# A minibinder against an OmpR/PhoB-type domain-containing protein

The target is an OmpR/PhoB-type domain-containing protein from Ktedonobacteraceae bacterium.

Target sequence: MSQQFKYFQLHPLLAETTHLILNYDQGILSLVVGEEILEQQLLSPSEMYVIDALLKNYPEYCPYEAVLAAMTGKSIDACREKVLWGLEEGTVDVVMRPVRNLLGRCRLKLRPFGIEIKSLVHMGYLLVPLKRKSGARVNFSTLERVEKK

Starting binder: MLTPKELARKNKDAFLRFFKKQGLLEGKGYLYYENELREYFADMLEQLYPDVSEKDIDYAVYVFMQEVEEAEERALRRR

Folding the sequences together gives this model.
Amino acid sequence: MSQQFKYFQLHPLLAETTHLILNYDQGILSLVVGEEILEQQLLSPSEMYVIDALLKNYPEYCPYEAVLAAMTGKSIDACREKVLWGLEEGTVDVVMRPVRNLLGRCRLKLRPFGIEIKSLVHMGYLLVPLKRKSGARVNFSTLERVEKK
Amino acid sequence: MLTPKELARKNKDAFLRFFKKQGLLEGKGYLYYENELREYFADMLEQLYPDVSEKDIDYAVYVFMQEVEEAEERALRRR
Repeated sequence: MSQQFKYFQLHPLLAETTHLILNYDQGILSLVVGEEILEQQLLSPSEMYVIDALLKNYPEYCPYEAVLAAMTGKSIDACREKVLWGLEEGTVDVVMRPVRNLLGRCRLKLRPFGIEIKSLVHMGYLLVPLKRKSGARVNFSTLERVEKK
Repeated sequence: MLTPKELARKNKDAFLRFFKKQGLLEGKGYLYYENELREYFADMLEQLYPDVSEKDIDYAVYVFMQEVEEAEERALRRR
């Protein structure tokens, strides 16, 4: 049986009647409710592999080494060694720098689905529901747009 | 009409001064607070530019975060 599609229900990240379908051949991620496609995003190969790693790890966080392995195609063991070295030396930011631009793009692709990628300092990344604009918010109406002094 | 890149750049310095005054940096780099940076910057842009689409706000936040990350990287490399 060909692995052209993968289905992710991801409850409670998504509602019970909602799921994601990832088409590996075309790099298309689709949000489906019942039989209705509500949202689709075209993914680059790198975006697809990283998003797949994030989805596979849900509801747990996706560790740094898994994201690196998804992006680079290198072994998980090799990536783990680099991450552990970076954590010990306080340079994990440098180790993960190549991934951060890609993660930024992945965030843009996931937001229409109501999904956010939360960074867990020194651990990895976790898929969480996209926050709604509700409750108390910081008031920026008095913030100066440009500080000249 | 401002592009998302212009939105990010126009508001970056004022936001970072606000963010710093909140005590959030306390001897730590901006990327230690990347979740908060994204959330607060998005919230600020939404309040200041209510007519700008959510898609354009999201892209502006993406540009802002890239520039913060690049600046932090340059600072680390020089030290």

All structures and binding effects described here are computed predictions, not measurements.

## Step 1: N11->Q/M44->Y/Y49->D

Modelling N11->Q/M44->Y/Y49->D suggests far poorer binding than for the parent, here the starting binder. Of the replaced residues, only M44 has a steady contact, with target F140. A rigid tyrosine may fit there less easily than methionine, but the mutant cannot be placed reliably, so the cause is uncertain. The parent stays.

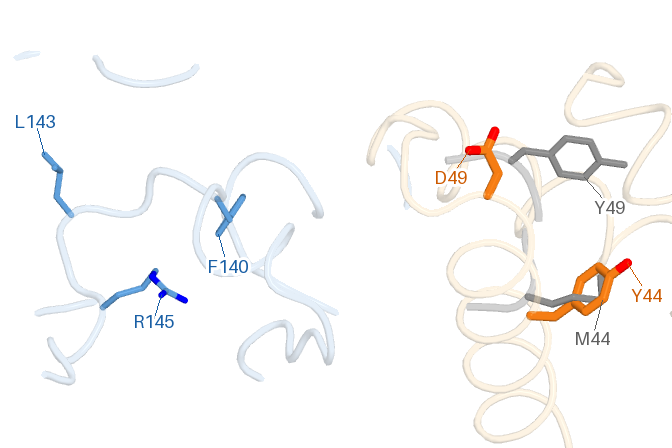
M44->Y/Y49->D near target F140, L143 and R145, with old side chains gray, new ones orange and target residues blue. These views use one predicted model apiece and draw its polar contacts as dashes; the text goes by what most predictions agree on, which may be fewer bonds.

## Step 2: K10->W/N35->H/E69->Q

K10->W/N35->H/E69->Q is predicted to make a much worse binder and is dropped. In the parent, N35 hydrogen-bonds to the backbone of target S119, E69 lies against target R100, and K10 has no steady partner. Removing an acid beside an arginine could be costly, but again no dependable complex emerges.

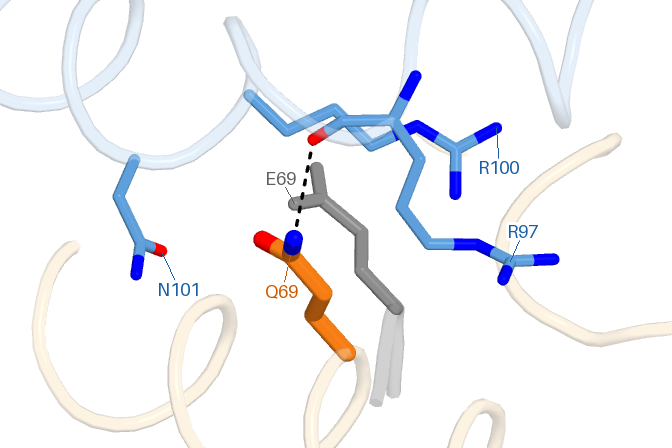
E69->Q beside target R97, R100 and N101.

## Step 3: N35->L/Q66->R/E69->D

Against the target, the N35->L/Q66->R/E69->D form is predicted to perform far worse than the parent, which stays. Binder L35 meets target E116, but its hydrocarbon side chain cannot keep the hydrogen bond to target S119. Binder R66 only grazes target N101, as glutamine does, while D69 gains a salt bridge to target R100. The lost bond or the added positive charge may outweigh that gain.

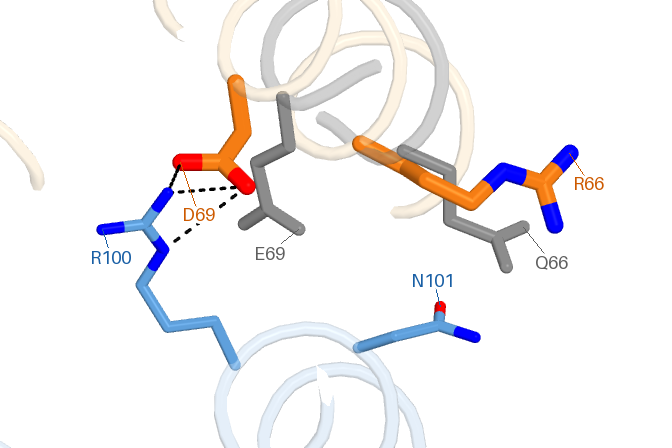
Q66->R/E69->D with target R100 and N101.

## Step 4: F18->W/L31->F

With F18->W/L31->F applied, predicted binding is enhanced. Binder W18 keeps phenylalanine's hydrophobic partners, target V138, F140 and L143. Where L31 meets only target R100, F31 also reaches target Y64, D93 and M96. Larger aromatic side chains plausibly bury more surface, although the two contributions cannot be separated. Both mutations carry forward.

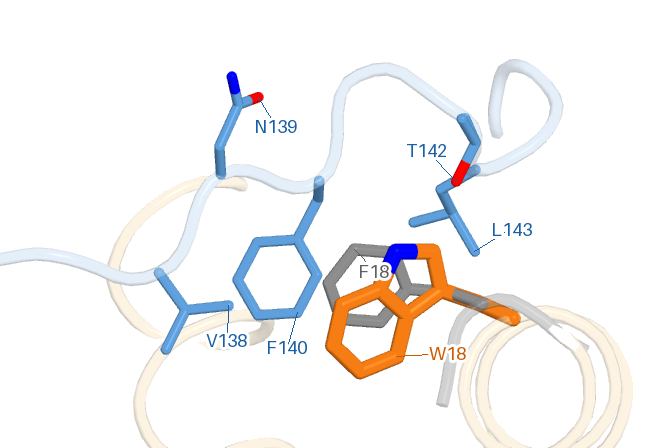
F18->W among target V138, F140 and L143.

## Step 5: A14->E/W18->Y

From what the model says, A14->E/W18->Y likely diminishes binding, so the parent is retained. Binder Y18 touches the same residues as tryptophan, and position 14 still only brushes target L143. The smaller ring, or a new charge beside a hydrophobic patch, may be responsible. Elsewhere, hydrogen bonds are both lost and gained.

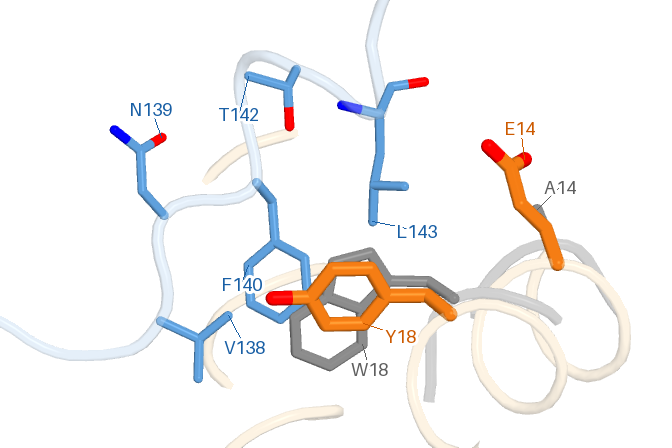
A14->E/W18->Y near target V138, F140 and L143.

## Step 6: K21->R/E69->D/L76->R

The model suggests that K21->R/E69->D/L76->R leaves affinity higher than before. Whereas E69 simply rests against target R100, the shorter D69 forms salt bridges with target R97 and R100. Binder R21 lightly touches target T142 and L143, and position 76 trades a glancing contact with target R97 for one with V94. Better charge pairing is a plausible cause, although E69->D does not rescue step 3. All three mutations join the parent.

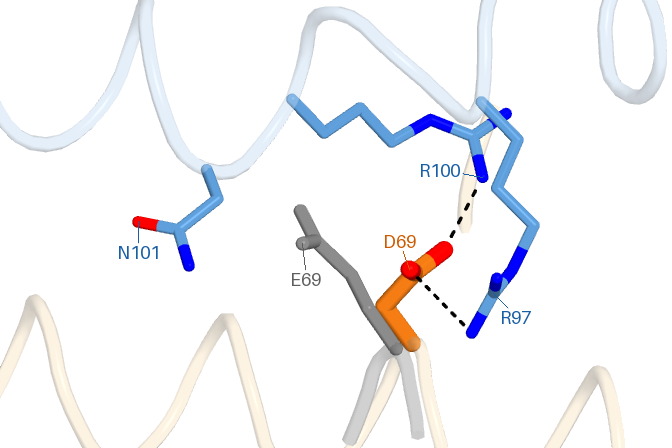
E69->D beside target R97, R100 and N101.

## Step 7: L24->Y/N35->D/D43->E

Modelling L24->Y/N35->D/D43->E suggests better binding. Binder D35, similar in shape to asparagine, keeps the bond to the target S119 backbone and adds a salt bridge to target K118. The longer E43 retains its links to target R137, V138 and F140 and now also lies along R137. Binder Y24 has no steady contact, but K28 newly engages target D93 and the G90 backbone. Any of these gains could contribute, and this design becomes the parent.

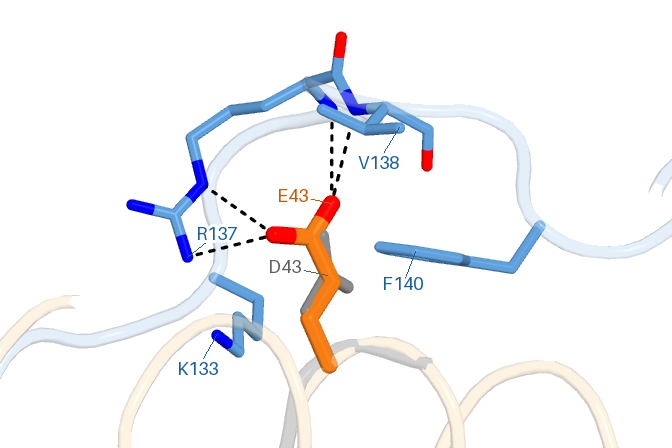
D43->E with target K133, R137, V138 and F140.

## Step 8: F31->Q/E34->Q/Q66->H

F31->Q/E34->Q/Q66->H is expected to make a much worse binder and is discarded. In this parent, F31 sits among target V92, D93, V121 and H122, of which glutamine keeps only D93. Neutral binder Q34 loses the salt bridge to target R107 and the hydrogen bond to S119. Position 66 stays marginal, so the lost ring and charge are the likelier causes.

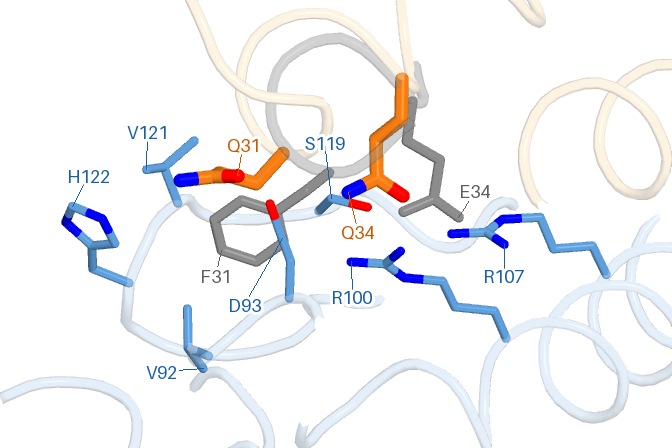
F31->Q/E34->Q near target D93, R107, S119 and V121.

## Step 9: Q47->I/D69->S

Against the target, the Q47->I/D69->S form is computed to perform far worse than the parent. Binder I47 still touches target F140 but cannot supply glutamine's hydrogen bonds to the V138 and F140 backbone. Binder S69 offers a hydrogen bond to target R100 in place of salt bridges to R97 and R100. Either loss could matter, and neither mutation is kept.

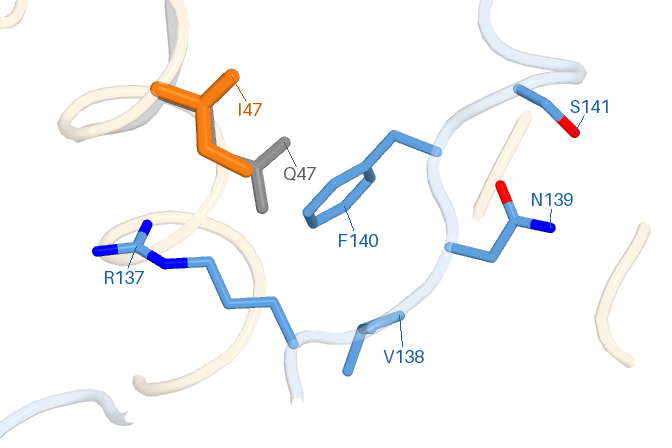
Q47->I beside target V138, N139 and F140.

## Step 10: E39->A/D58->E/Y62->Q

With E39->A/D58->E/Y62->Q applied, predicted binding is sharply reduced, and the parent stands. Binder position 39 has no steady contact either way, and E58 preserves the salt bridge to target R111. Binder Q62 keeps target G104 and L108 but loses R105, suggesting that tyrosine's broad ring covers this helix better. The binder's K28 contacts also disappear.

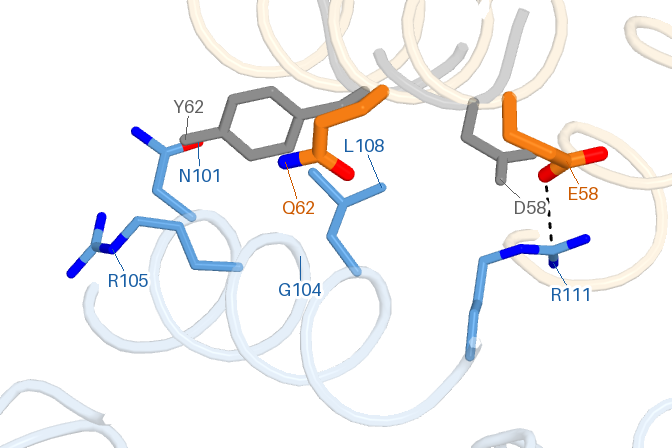
D58->E/Y62->Q with target G104, R105, L108 and R111.

## Step 11: D35->P/E73->D

From what the model says, D35->P/E73->D likely diminishes binding greatly, and it is set aside. Binder D73 maintains the salt bridge to target R97, which points toward position 35. Proline still touches target S119 but loses the bond to its backbone and the salt bridge to target K118. Lacking an amide hydrogen, it may also distort the binder's second helix.

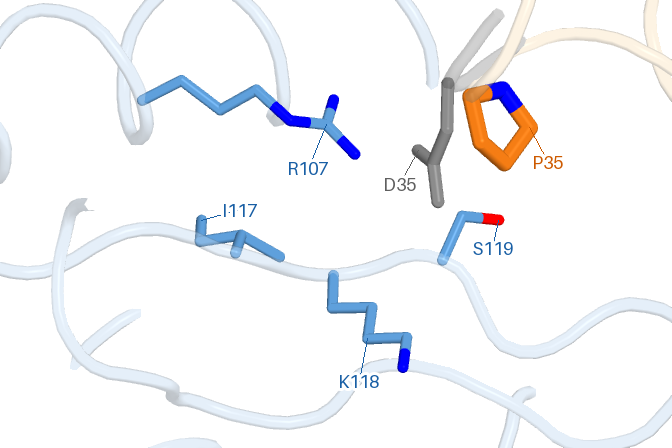
D35->P beside target K118 and S119.

## Step 12: D35->Y/E43->D/E46->D

The model suggests that D35->Y/E43->D/E46->D leaves affinity far lower, so the parent remains. Binder Y35 loses hold of target K118 and S119. The shortened D43 gives up target R137, although binder D46 now pairs with that arginine as well as target K133. This exchange of charges apparently cannot offset the losses.

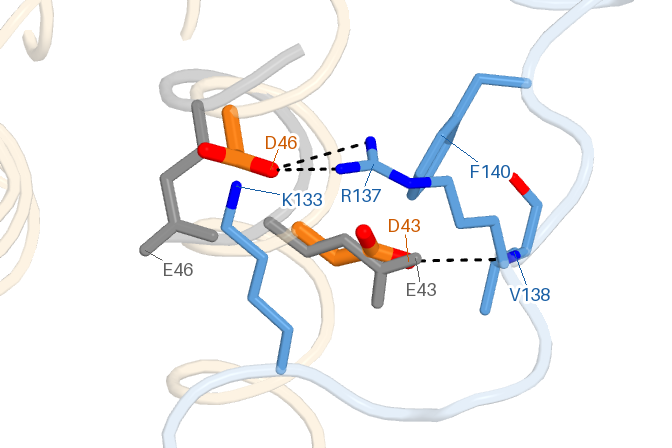
E43->D/E46->D near target K133, R137, V138 and F140.

## Step 13: F15->M/F31->M/R38->E

Modelling F15->M/F31->M/R38->E suggests much poorer binding, and the mutations are dropped. Binder M15 still meets target F140, but M31 exchanges the ring's partners for target R100 alone. The parent's R38, despite lying near target R107, pairs with target E116 and bonds to the I117 backbone. Glutamate loses both links and probably repels E116.

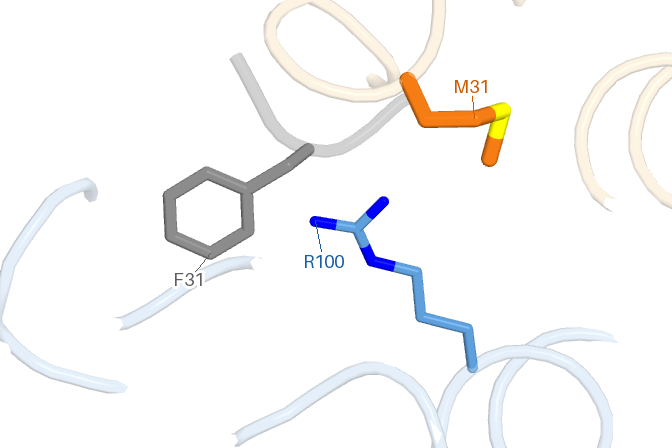
F31->M near target R100, with the old binder laid onto the new pose.

## Step 14: W18->F/E43->D/L48->K

W18->F/E43->D/L48->K is predicted to make a worse binder and is not adopted. The smaller F18 no longer reaches target V138, while binder D43 keeps its salt bridge to target R137 but loses the bond to that residue's backbone. Binder K48 gives up leucine's faint contact with target F140 and S141. The result fits a benefit from longer reach at 18 and 43 without isolating either.

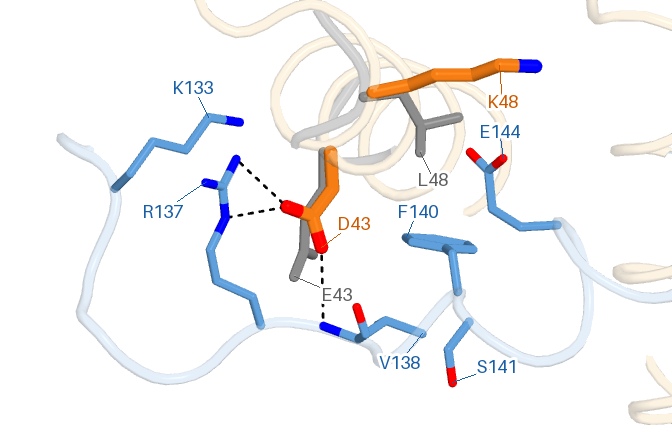
E43->D/L48->K with target R137, V138, F140 and S141.

## Step 15: E34->V/Y49->I/D69->E

Against the target, the E34->V/Y49->I/D69->E form is expected to perform far worse than the parent, which stays. Binder V34 cannot reproduce glutamate's polar bonds to target R107 and S119. Binder E69 pairs with target R100 but loses R97, so a longer acid need not reach more partners. Position 49 remains without steady contact.

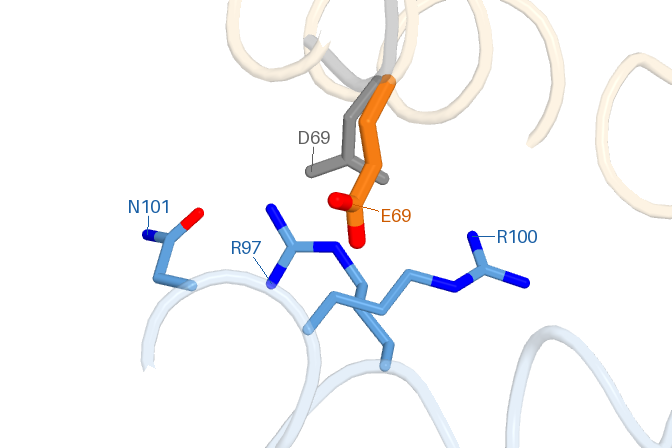
D69->E beside target R97, R100 and N101.

## Step 16: W18->D/Y62->N

With W18->D/Y62->N applied, modelled binding is greatly reduced, and the pose shifts. Small, charged D18 abandons the hydrophobic patch of target V138, F140 and L143. Binder N62 gains a hydrogen bond to the target G104 backbone but loses R105. That bond seems poor compensation for the aromatic surface removed, and the parent is kept.

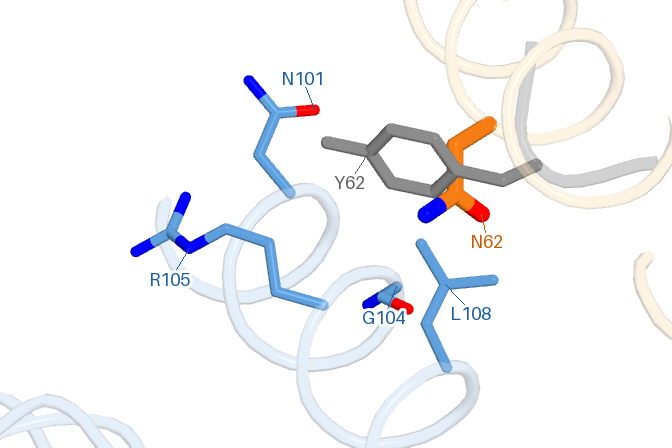
Y62->N with target G104, R105 and L108.

## Step 17: Y30->K/F31->L/D35->N

From what the model says, Y30->K/F31->L/D35->N likely weakens binding severely, so it goes no further. Binder K30 puts a positive charge where tyrosine rests against target R100. Of the ring's partners, L31 retains only target D93. Binder N35 keeps the bond to target S119 but forfeits the K118 salt bridge. Each is a plausible cost.

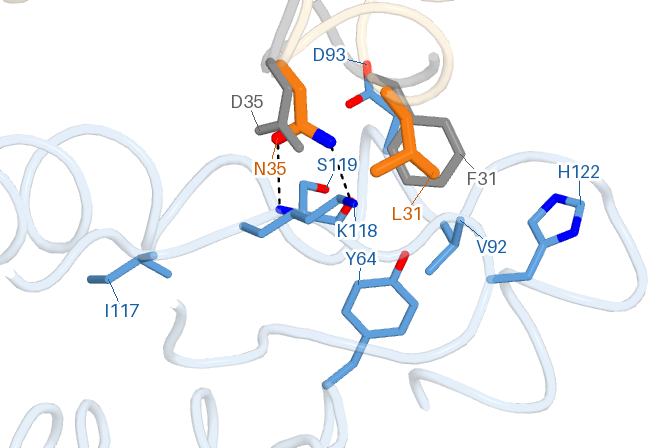
F31->L/D35->N near target V92, D93, K118 and S119.

## Step 18: E43->Y/Y62->W/E73->T

The model suggests that E43->Y/Y62->W/E73->T leaves affinity far lower, and the parent is unchanged. The binder shifts, with Y43 meeting target L108 instead of R137, V138 and F140. Binder W62 loses the helix surface around target G104, and T73 loses target R97. Added bulk and missing acids may both contribute, but the movement obscures individual effects.

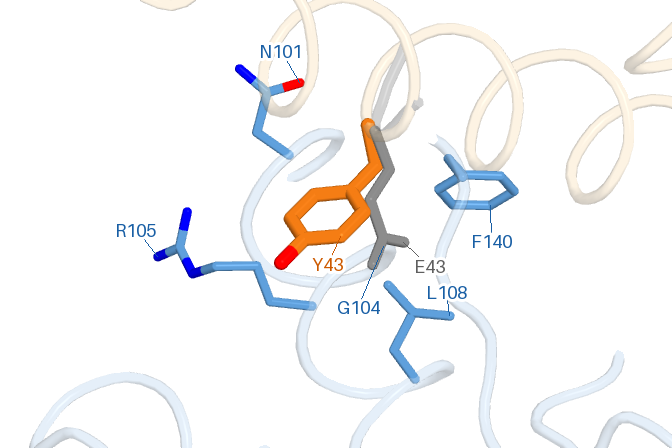
E43->Y with target G104, R105, L108 and F140, the old binder laid onto the new pose.

## Step 19: Y32->W/D35->T/E70->R

Modelling Y32->W/D35->T/E70->R suggests far poorer binding, and it is discarded. Binder W32 adds target V92 and H122 to the existing V121 contact. However, T35 loses target K118 and only skims S119, while binder R70 replaces an acid that lightly touches target R97. The extra packing apparently cannot repay these changes.

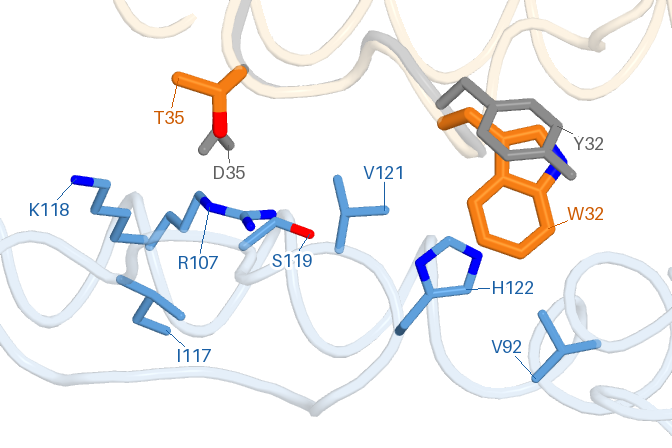
Y32->W/D35->T near target V92, K118, S119, V121 and H122.

## The resulting design

The best design is that of step 7, predicted to bind far better than the start and with a confidently modelled interface. It carries F18->W/K21->R/L24->Y/L31->F/N35->D/D43->E/E69->D/L76->R.

Final binder: MLTPKELARKNKDAFLRWFKRQGYLEGKGYFYYEDELREYFAEMLEQLYPDVSEKDIDYAVYVFMQEVDEAEERARRRR

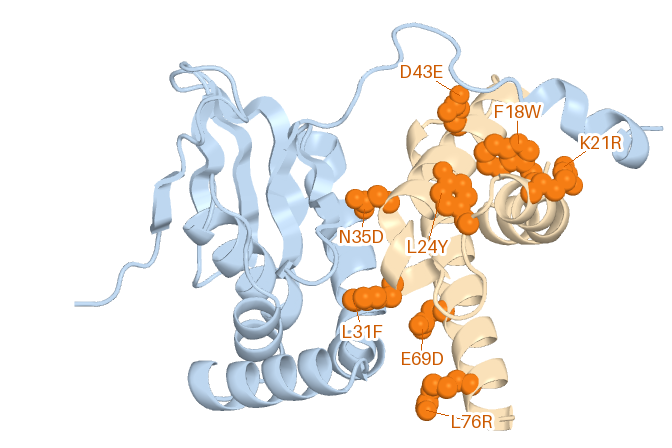
The whole final complex, with the target pale blue, the binder pale orange and side chains that differ from the start as orange spheres.

## What this target wants from a binder

Because every step combines mutations, preferences at single positions are inferences. The predictions favor acids of suitable length facing this basic surface: binder D35 for target K118 and the S119 backbone, E43 for target R137, and D69 for target R97 and R100. Binder E34, E46, D58 and E73 pair with target R107, K133, R111 and R97, respectively. Positive charge suits binder R38, opposite target E116. Binder K28 likewise pairs with target D93, but its contacts fade under so many unrelated mutations that their worth is unclear.

The predictions also favor aromatic side chains: binder W18 on target V138, F140 and L143, F31 between target V92 and V121, and Y62 over target G104, R105 and L108. Binder F15, Y40 and M44 add hydrophobic cover around target F140, while Q47 bonds to the backbone there.

The changes to avoid, by these predictions, are shrinking the rings at binder positions 18, 31 and 62, removing the acids at 34, 35, 43 and 69, replacing hydrogen-bonding side chains with hydrocarbon, and introducing like charges beside target R100 or E116.